Nanobody changes against a helical face of BamD

The target is the outer membrane protein assembly factor BamD from Cytophagales, possibly just one domain of it. Its helices mix aromatic side chains with charged ones, so a binder faces the problem of covering rings and hydrocarbon without stranding a charge or a hydroxyl away from water. The binder is a 121-residue nanobody. All structures, and all effects of sequence changes, are computed rather than measured.

Target sequence: MMALFISSCSNFKKIEKNEDWRVKYEAALNYYNKKDYYRAAILFEQIRPIVRGLPEGEKVEFYLAYCQYNERTYLLASNQFRVL

Starting nanobody: DVQLQESGGGSVQAGGSLTLSCTASGLISSIEFMGWYRQAPGKERELIATISDGGITTYKDSVQGRFIITRDNTGDNTKSTVTLQMNRLKPEDTAVYYCNTLIKETQDMTWGQGTRVTVSS

Computed backbone of the complex, before any changes:
Amino acid sequence: MMALFISSCSNFKKIEKNEDWRVKYEAALNYYNKKDYYRAAILFEQIRPIVRGLPEGEKVEFYLAYCQYNERTYLLASNQFRVL
Amino acid sequence: DVQLQESGGGSVQAGGSLTLSCTASGLISSIEFMGWYRQAPGKERELIATISDGGITTYKDSVQGRFIITRDNTGDNTKSTVTLQMNRLKPEDTAVYYCNTLIKETQDMTWGQGTRVTVSS
């Protein structure tokens, strides 16, 4: 089914498979800036252990904390509407 | 550019409280996050509390419920002061505490000089 995905979802999977942490970092920032906190968090989590001790590691901690906050807030709101 | 000035460290007994202060000046509208890190002797520096430009706060589990980060832009649109109220302090909270900022446009981080906090048993 590889030919079914020529969308942005396909591009995200290519980024996830990339071993270059800088490529993932820049993509995570792009997703973050578009408020796609889900994809941003996935990429930031993947590079977190690699960039530990680098200047980028400190930035990742800030961005990831904010991504996780937004994900938690979204999930709580969805659950409340579903109960109603 | 953003300049940081920290204050408020010192020594207290376990169970006590301290308030750290960090004043950012200069291009403060460009700040995306302000936060507090700490580094205990022989350990890695760790992010413990953050506040976003929109006022969203986050905390590391080890300080959740004991530490409170707030931001106050009192009296001067060119300055932003962030405080860290530290309650129910434990000897494990002994560290050098650093204020820092993350700038939106450049992604540059600015660090304070650090302030020592010592909690005695």

Numbering runs sequentially along each chain and follows no antibody scheme. Every change is in the binder and is made on the best design so far. The starting design has no reliably placed pose on the target.

1. T57K+T58Y replaces two neighbouring CDR2 threonines, neither of which has assignable contacts, with a long cation and a large ring. The predicted effect on the binder's hold on the target is to loosen it. The mutant also lacks a dependable pose, so contacts offer no explanation and neither change can be singled out. Both threonines stay.

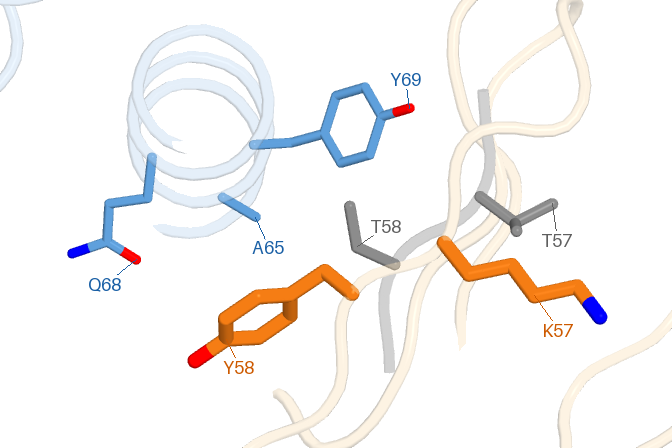
T57K+T58Y with target A65, Q68 and Y69; in the close-ups, old side chains are gray, new ones orange and target residues blue. In every panel, a dashed line is a polar contact in that particular model; the text counts only contacts that most of the models share.

2. F33L+G35A trades a ring for a branched chain and adds a methyl group nearby, at two CDR1 positions with no known partners so far. The pair may render the binder less potent than the starting design, according to the prediction. The complex remains unresolved and the two effects cannot be separated. Neither change is kept.

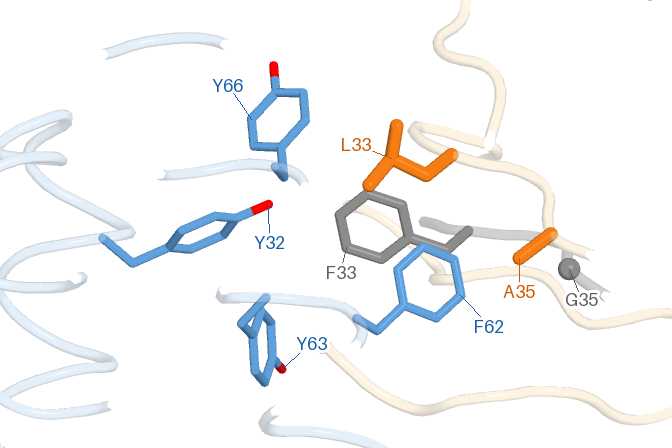
F33L+G35A with target Y32, F62, Y63 and Y66.

3. I56V+T57I shortens one CDR2 side chain and makes the next one nonpolar, again with no earlier contacts to go by. The modelled association with the target seems to improve. A pose now emerges, with V56 lying against target Y66 and Y69 and I57 just grazing Y69. Branched hydrocarbon plausibly suits these tyrosine rings, though the credit belongs to the pair. This becomes the best design so far.

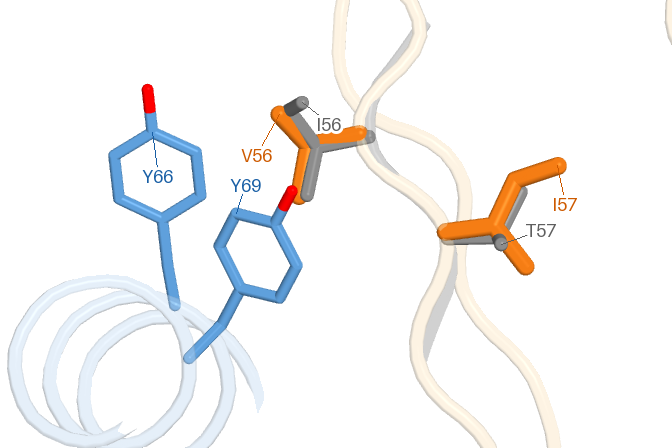
I56V+T57I with target Y66 and Y69.

4. T58I removes the hydroxyl from a CDR2 threonine that rests on target A65. Should it be adopted, the target is predicted to be held more weakly. I58 reaches target Y66 and Y69 as well as A65, and the backbone of binder T50 gains a hydrogen bond to Y66. Meanwhile, binder E32 gives up its hydrogen bond to target Y32 and instead bonds to and packs against Y63. The larger side chain may shift the binder into a poorer register despite the added contacts. T58 stays.

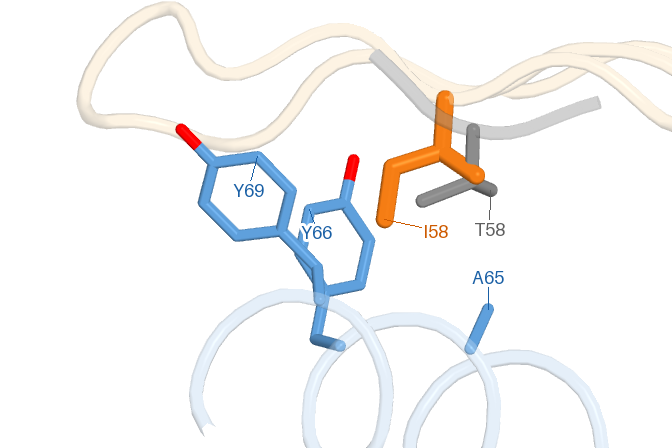
T58I with target A65, Y66 and Y69.

5. Q107R alters a CDR3 glutamine that hydrogen-bonds to target Y25 and makes a backbone hydrogen bond with target K59. The computed hold on the target is tighter. R107 keeps the backbone bond, loses the link to Y25 and leans on target L29. Arginine may simply fit this spot better, with a flexible stem and a tip that can stay hydrated, but the L29 contact is not shown to be the cause. R107 is carried forward.

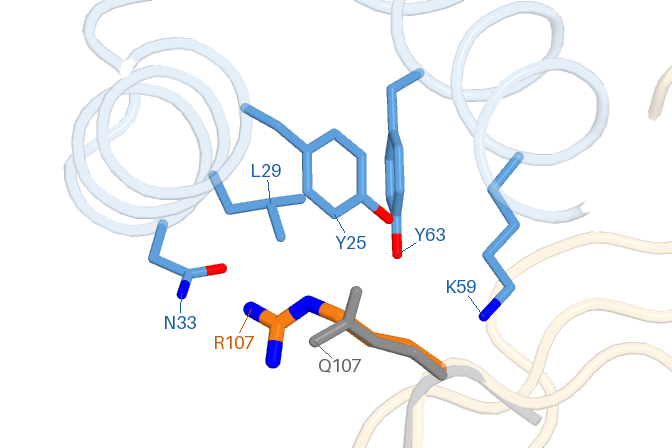
Q107R with target Y25, L29, N33, K59 and Y63.

6. G35M+R107Q adds a long side chain to a CDR1 glycine that only brushes target F62, and removes the arginine that touches target L29 and K59. Relative to the best design so far, the expected potency is far lower. No reliable pose remains. This sequence is mutant 3 plus G35M, and mutant 3 has a pose, so the methionine is implicated, probably through crowding near F62. Both changes are dropped.

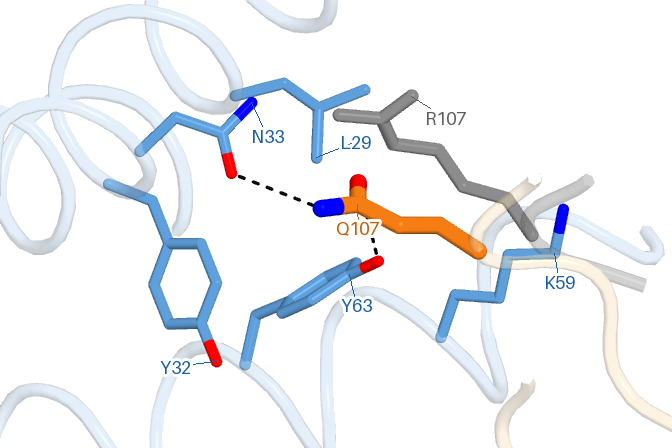
R107Q with target L29, Y32, N33, K59 and Y63.

7. M109L exchanges a CDR3 methionine that packs against target E58, K59 and F62 for a branched residue of similar size. Association seems to improve in the prediction. L109 keeps all three partners, and Y37 in the binder's framework now also meets F62. Leucine is less flexible than methionine and may settle more neatly among the ring and the hydrocarbon stems of the two charged residues. L109 joins the best design so far.

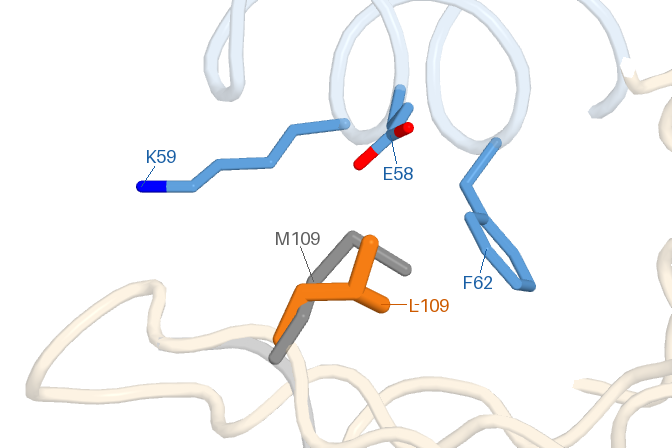
M109L with target E58, K59 and F62.

8. E32F puts a ring in place of the CDR1 glutamate that hydrogen-bonds to target Y32 and lies against it. With this change, the target is expected to be held much more weakly. The mutant cannot be placed with confidence. Phenylalanine could in principle stack with a tyrosine, but it cannot accept a hydrogen bond from the hydroxyl, and either that loss or its bulk may be responsible. E32 stays.

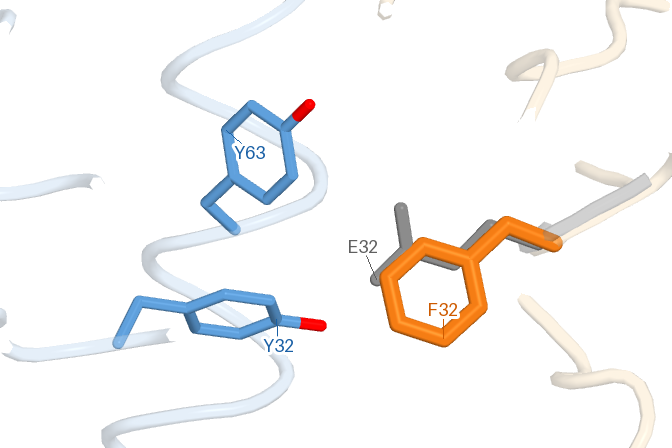
E32F, laid onto the earlier design's pose, with target Y32 and Y63.

9. N100A trims a CDR3 asparagine that sits against target F62. The modelled grip becomes much looser. A100 still touches F62, so the contacts do not account for the drop. The amide may fill space or support the shape of CDR3 in a way that a methyl group cannot. N100 is retained.

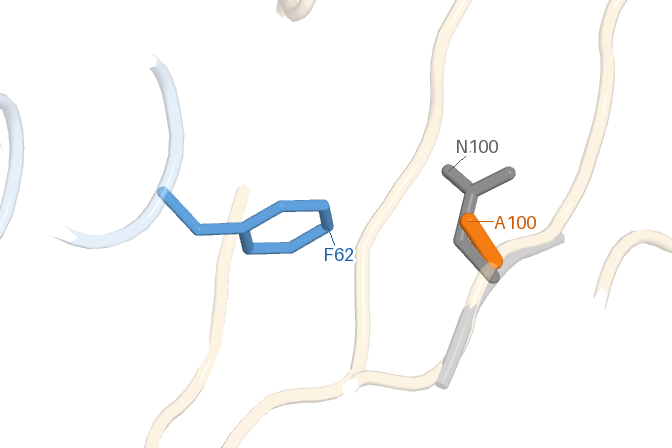
N100A with target F62.

10. R107W places the largest aromatic side chain in CDR3, where arginine rests on target L29 and makes a backbone hydrogen bond with K59. Prediction suggests that this renders the binder far less potent. The pose is no longer dependable. A leucine neighbour might seem to invite more hydrophobic surface, but a broad, rigid indole may be unable to follow the path of a flexible chain. R107 stays.

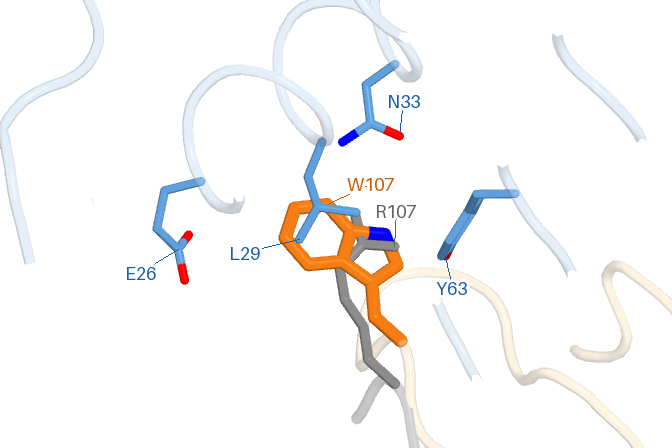
R107W with target E26, L29, N33 and Y63.

11. F33Y adds one hydroxyl to the CDR1 ring that nestles among target Y32, F62, Y63 and Y66. The computed association seems to deteriorate sharply. No trustworthy pose is found. With four aromatic neighbours, the tip of the ring probably has little spare room, and burying a hydroxyl there without a partner would be costly. The change is discarded.

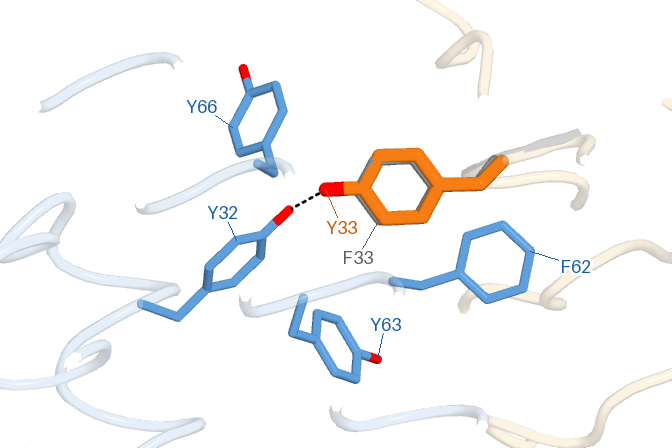
F33Y with target Y32, F62, Y63 and Y66.

12. S52R replaces a small CDR2 serine, tucked against target Y66, with a long cation. Should it be adopted, the predicted hold on the target will be far weaker. The binder loses its defined placement. Arginine often pairs well with tyrosine rings, but a space that fits serine may be too tight for it or too sheltered for its charge. S52 stays.

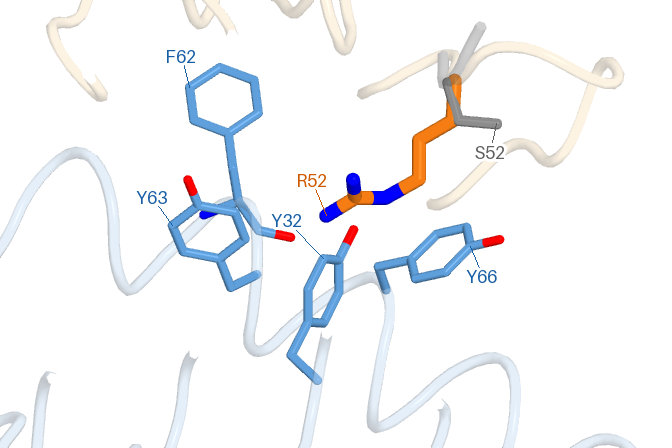
S52R, laid onto the earlier design's pose, with target Y32, F62, Y63 and Y66.

13. R107F puts a single nonpolar ring in place of the CDR3 arginine, which still contacts target L29 and K59. The expected effect is a much looser hold. As with tryptophan, no reliable pose survives. The two results suggest that this position accommodates rigid aromatic bulk poorly, whereas the flexible, polar glutamine and arginine both allow a pose. R107 is retained.

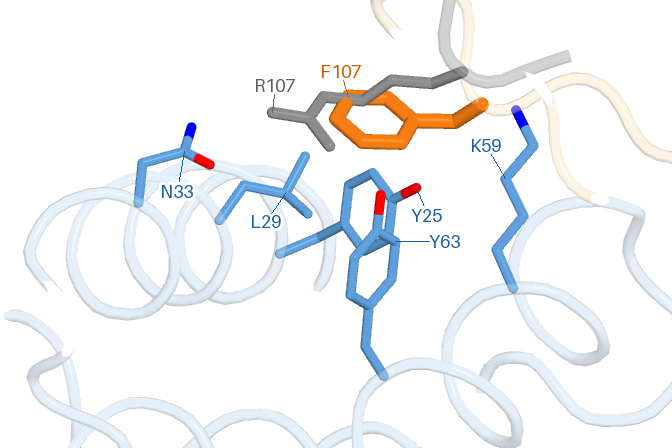
R107F with target Y25, L29, N33, K59 and Y63.

14. I103E introduces a negative charge at a CDR3 isoleucine that has no persistent contact with the target. By the prediction, this may make the binder more potent than the best design so far. E103 has no persistent target contact either, so direct interaction does not explain the gain. An effect on loop shape, or a better match to surrounding water, is possible. E103 is carried forward.

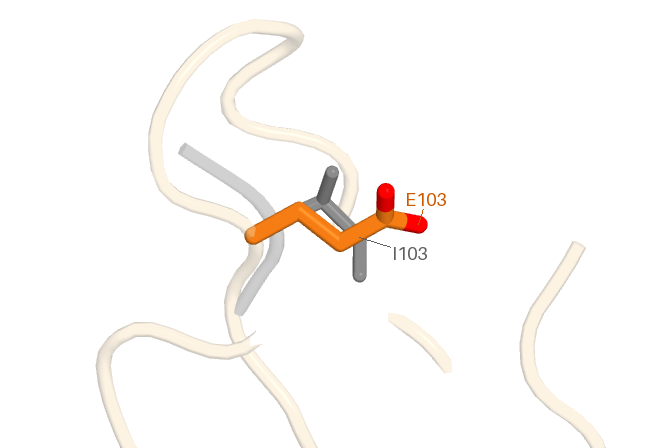
I103E, with no target residue close enough to be drawn.

15. F33L, this time alone, removes the CDR1 ring that now packs against target F62, Y63 and Y66. The modelled association seems to deteriorate severely. The pose becomes uncertain. Leucine keeps the hydrophobic character but is smaller and not flat. Taken with F33Y, this suggests that the site selects for phenylalanine's particular shape and nonpolar tip. F33 stays.

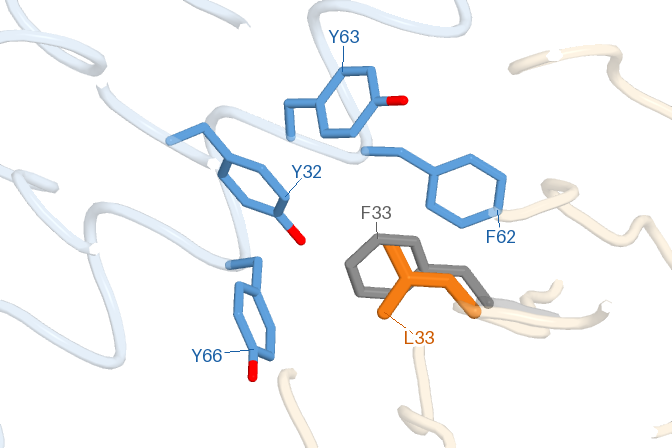
F33L with target Y32, F62, Y63 and Y66.

16. G35S gives a small polar side chain to the CDR1 glycine at the fringe of target F62. The target is then predicted to be held far more weakly. The mutant has no well-defined pose. The glycine's faint contact may understate its role, since having no side chain could leave room for F62 or let the binder's own residues pack properly around it. G35 is kept.

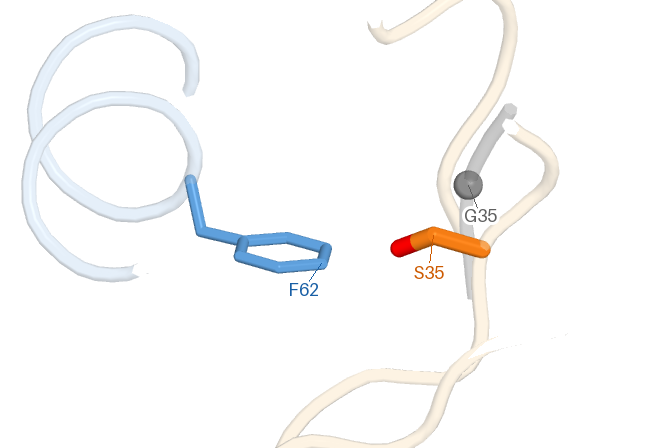
G35S with target F62.

17. R107S shortens the CDR3 arginine, which in the best design so far packs against target L29 and Y63, hydrogen-bonds to N33 and Y63, and retains the backbone bond with K59. The computed hold is neither appreciably tighter nor looser. S107 keeps only the backbone bond and a hydrogen bond to Y63. Arginine's other contacts therefore look dispensable, and its earlier advantage over glutamine need not come from L29. With no gain from serine, R107 stays.

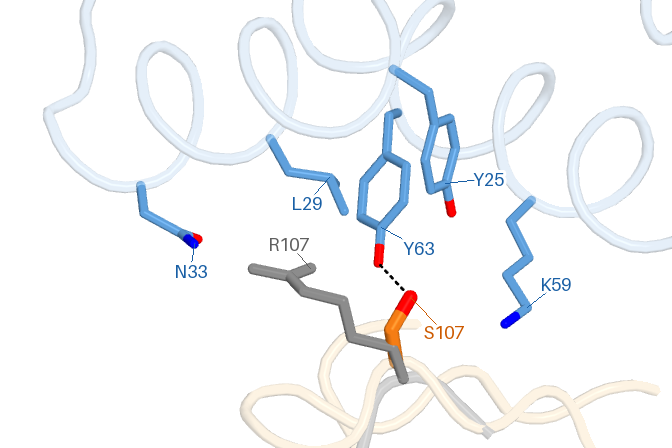
R107S with target Y25, L29, N33, K59 and Y63.

18. G35L puts a branched hydrophobe on the CDR1 glycine that lightly touches target F62. It is expected to leave the binder much less potent. Once again the binder cannot be placed reliably. Polar serine and nonpolar leucine both fare badly, as do the mutants containing alanine or methionine here, so a lack of room is a likelier cause than polarity. G35 remains.

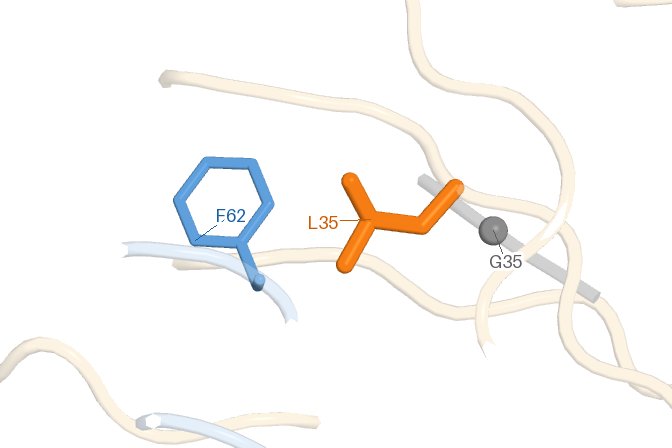
G35L with target F62.

The best design overall is mutant 14, which carries I56V+T57I+I103E+Q107R+M109L. It is predicted to bind far better than the starting design, although confidence in its modelled interface is only moderate.

Final nanobody: DVQLQESGGGSVQAGGSLTLSCTASGLISSIEFMGWYRQAPGKERELIATISDGGVITYKDSVQGRFIITRDNTGDNTKSTVTLQMNRLKPEDTAVYYCNTLEKETRDLTWGQGTRVTVSS

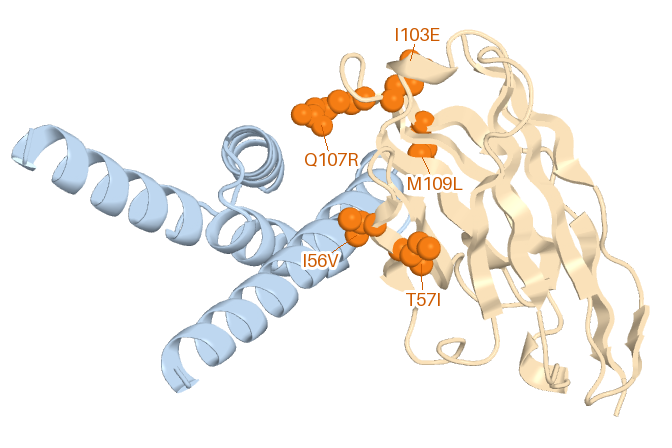
The whole final complex, with the target pale blue, the binder pale orange and the side chains that differ from the start as orange spheres.

The predictions favor a binder that closely surrounds target F62 and covers the neighbouring tyrosines. Binder F33, Y37, L47, T50, N100, L102 and L109 all meet F62, with F33 extending to target Y63 and Y66. The preferred residues here are phenylalanine at binder position 33, asparagine over alanine at 100, leucine over methionine at 109, and glycine at 35. Along target A65, Y66 and Y69, the predictions favor compact CDR2 side chains: S52, T58, and V56 paired with I57.

Around this core, they favor polar partners. Binder E32 hydrogen-bonds to target Y32, while position 107 bonds to target K59 and Y63 and does about as well with serine as with arginine. Glutamate is preferred to isoleucine at binder position 103, for reasons the contacts do not reveal. The framework also takes part, although no mutant tests it: binder E44 forms a salt bridge with target R52, Y37 hydrogen-bonds to the backbone of target E58, and W111 packs against that glutamate.

The changes to avoid, by these predictions, are added side chains at binder position 35, aromatic rings at 32 or 107, tyrosine or leucine at 33, and bulkier residues at 52 or 58. On this surface, a close fit appears to matter more than extra hydrophobic area or extra contacts.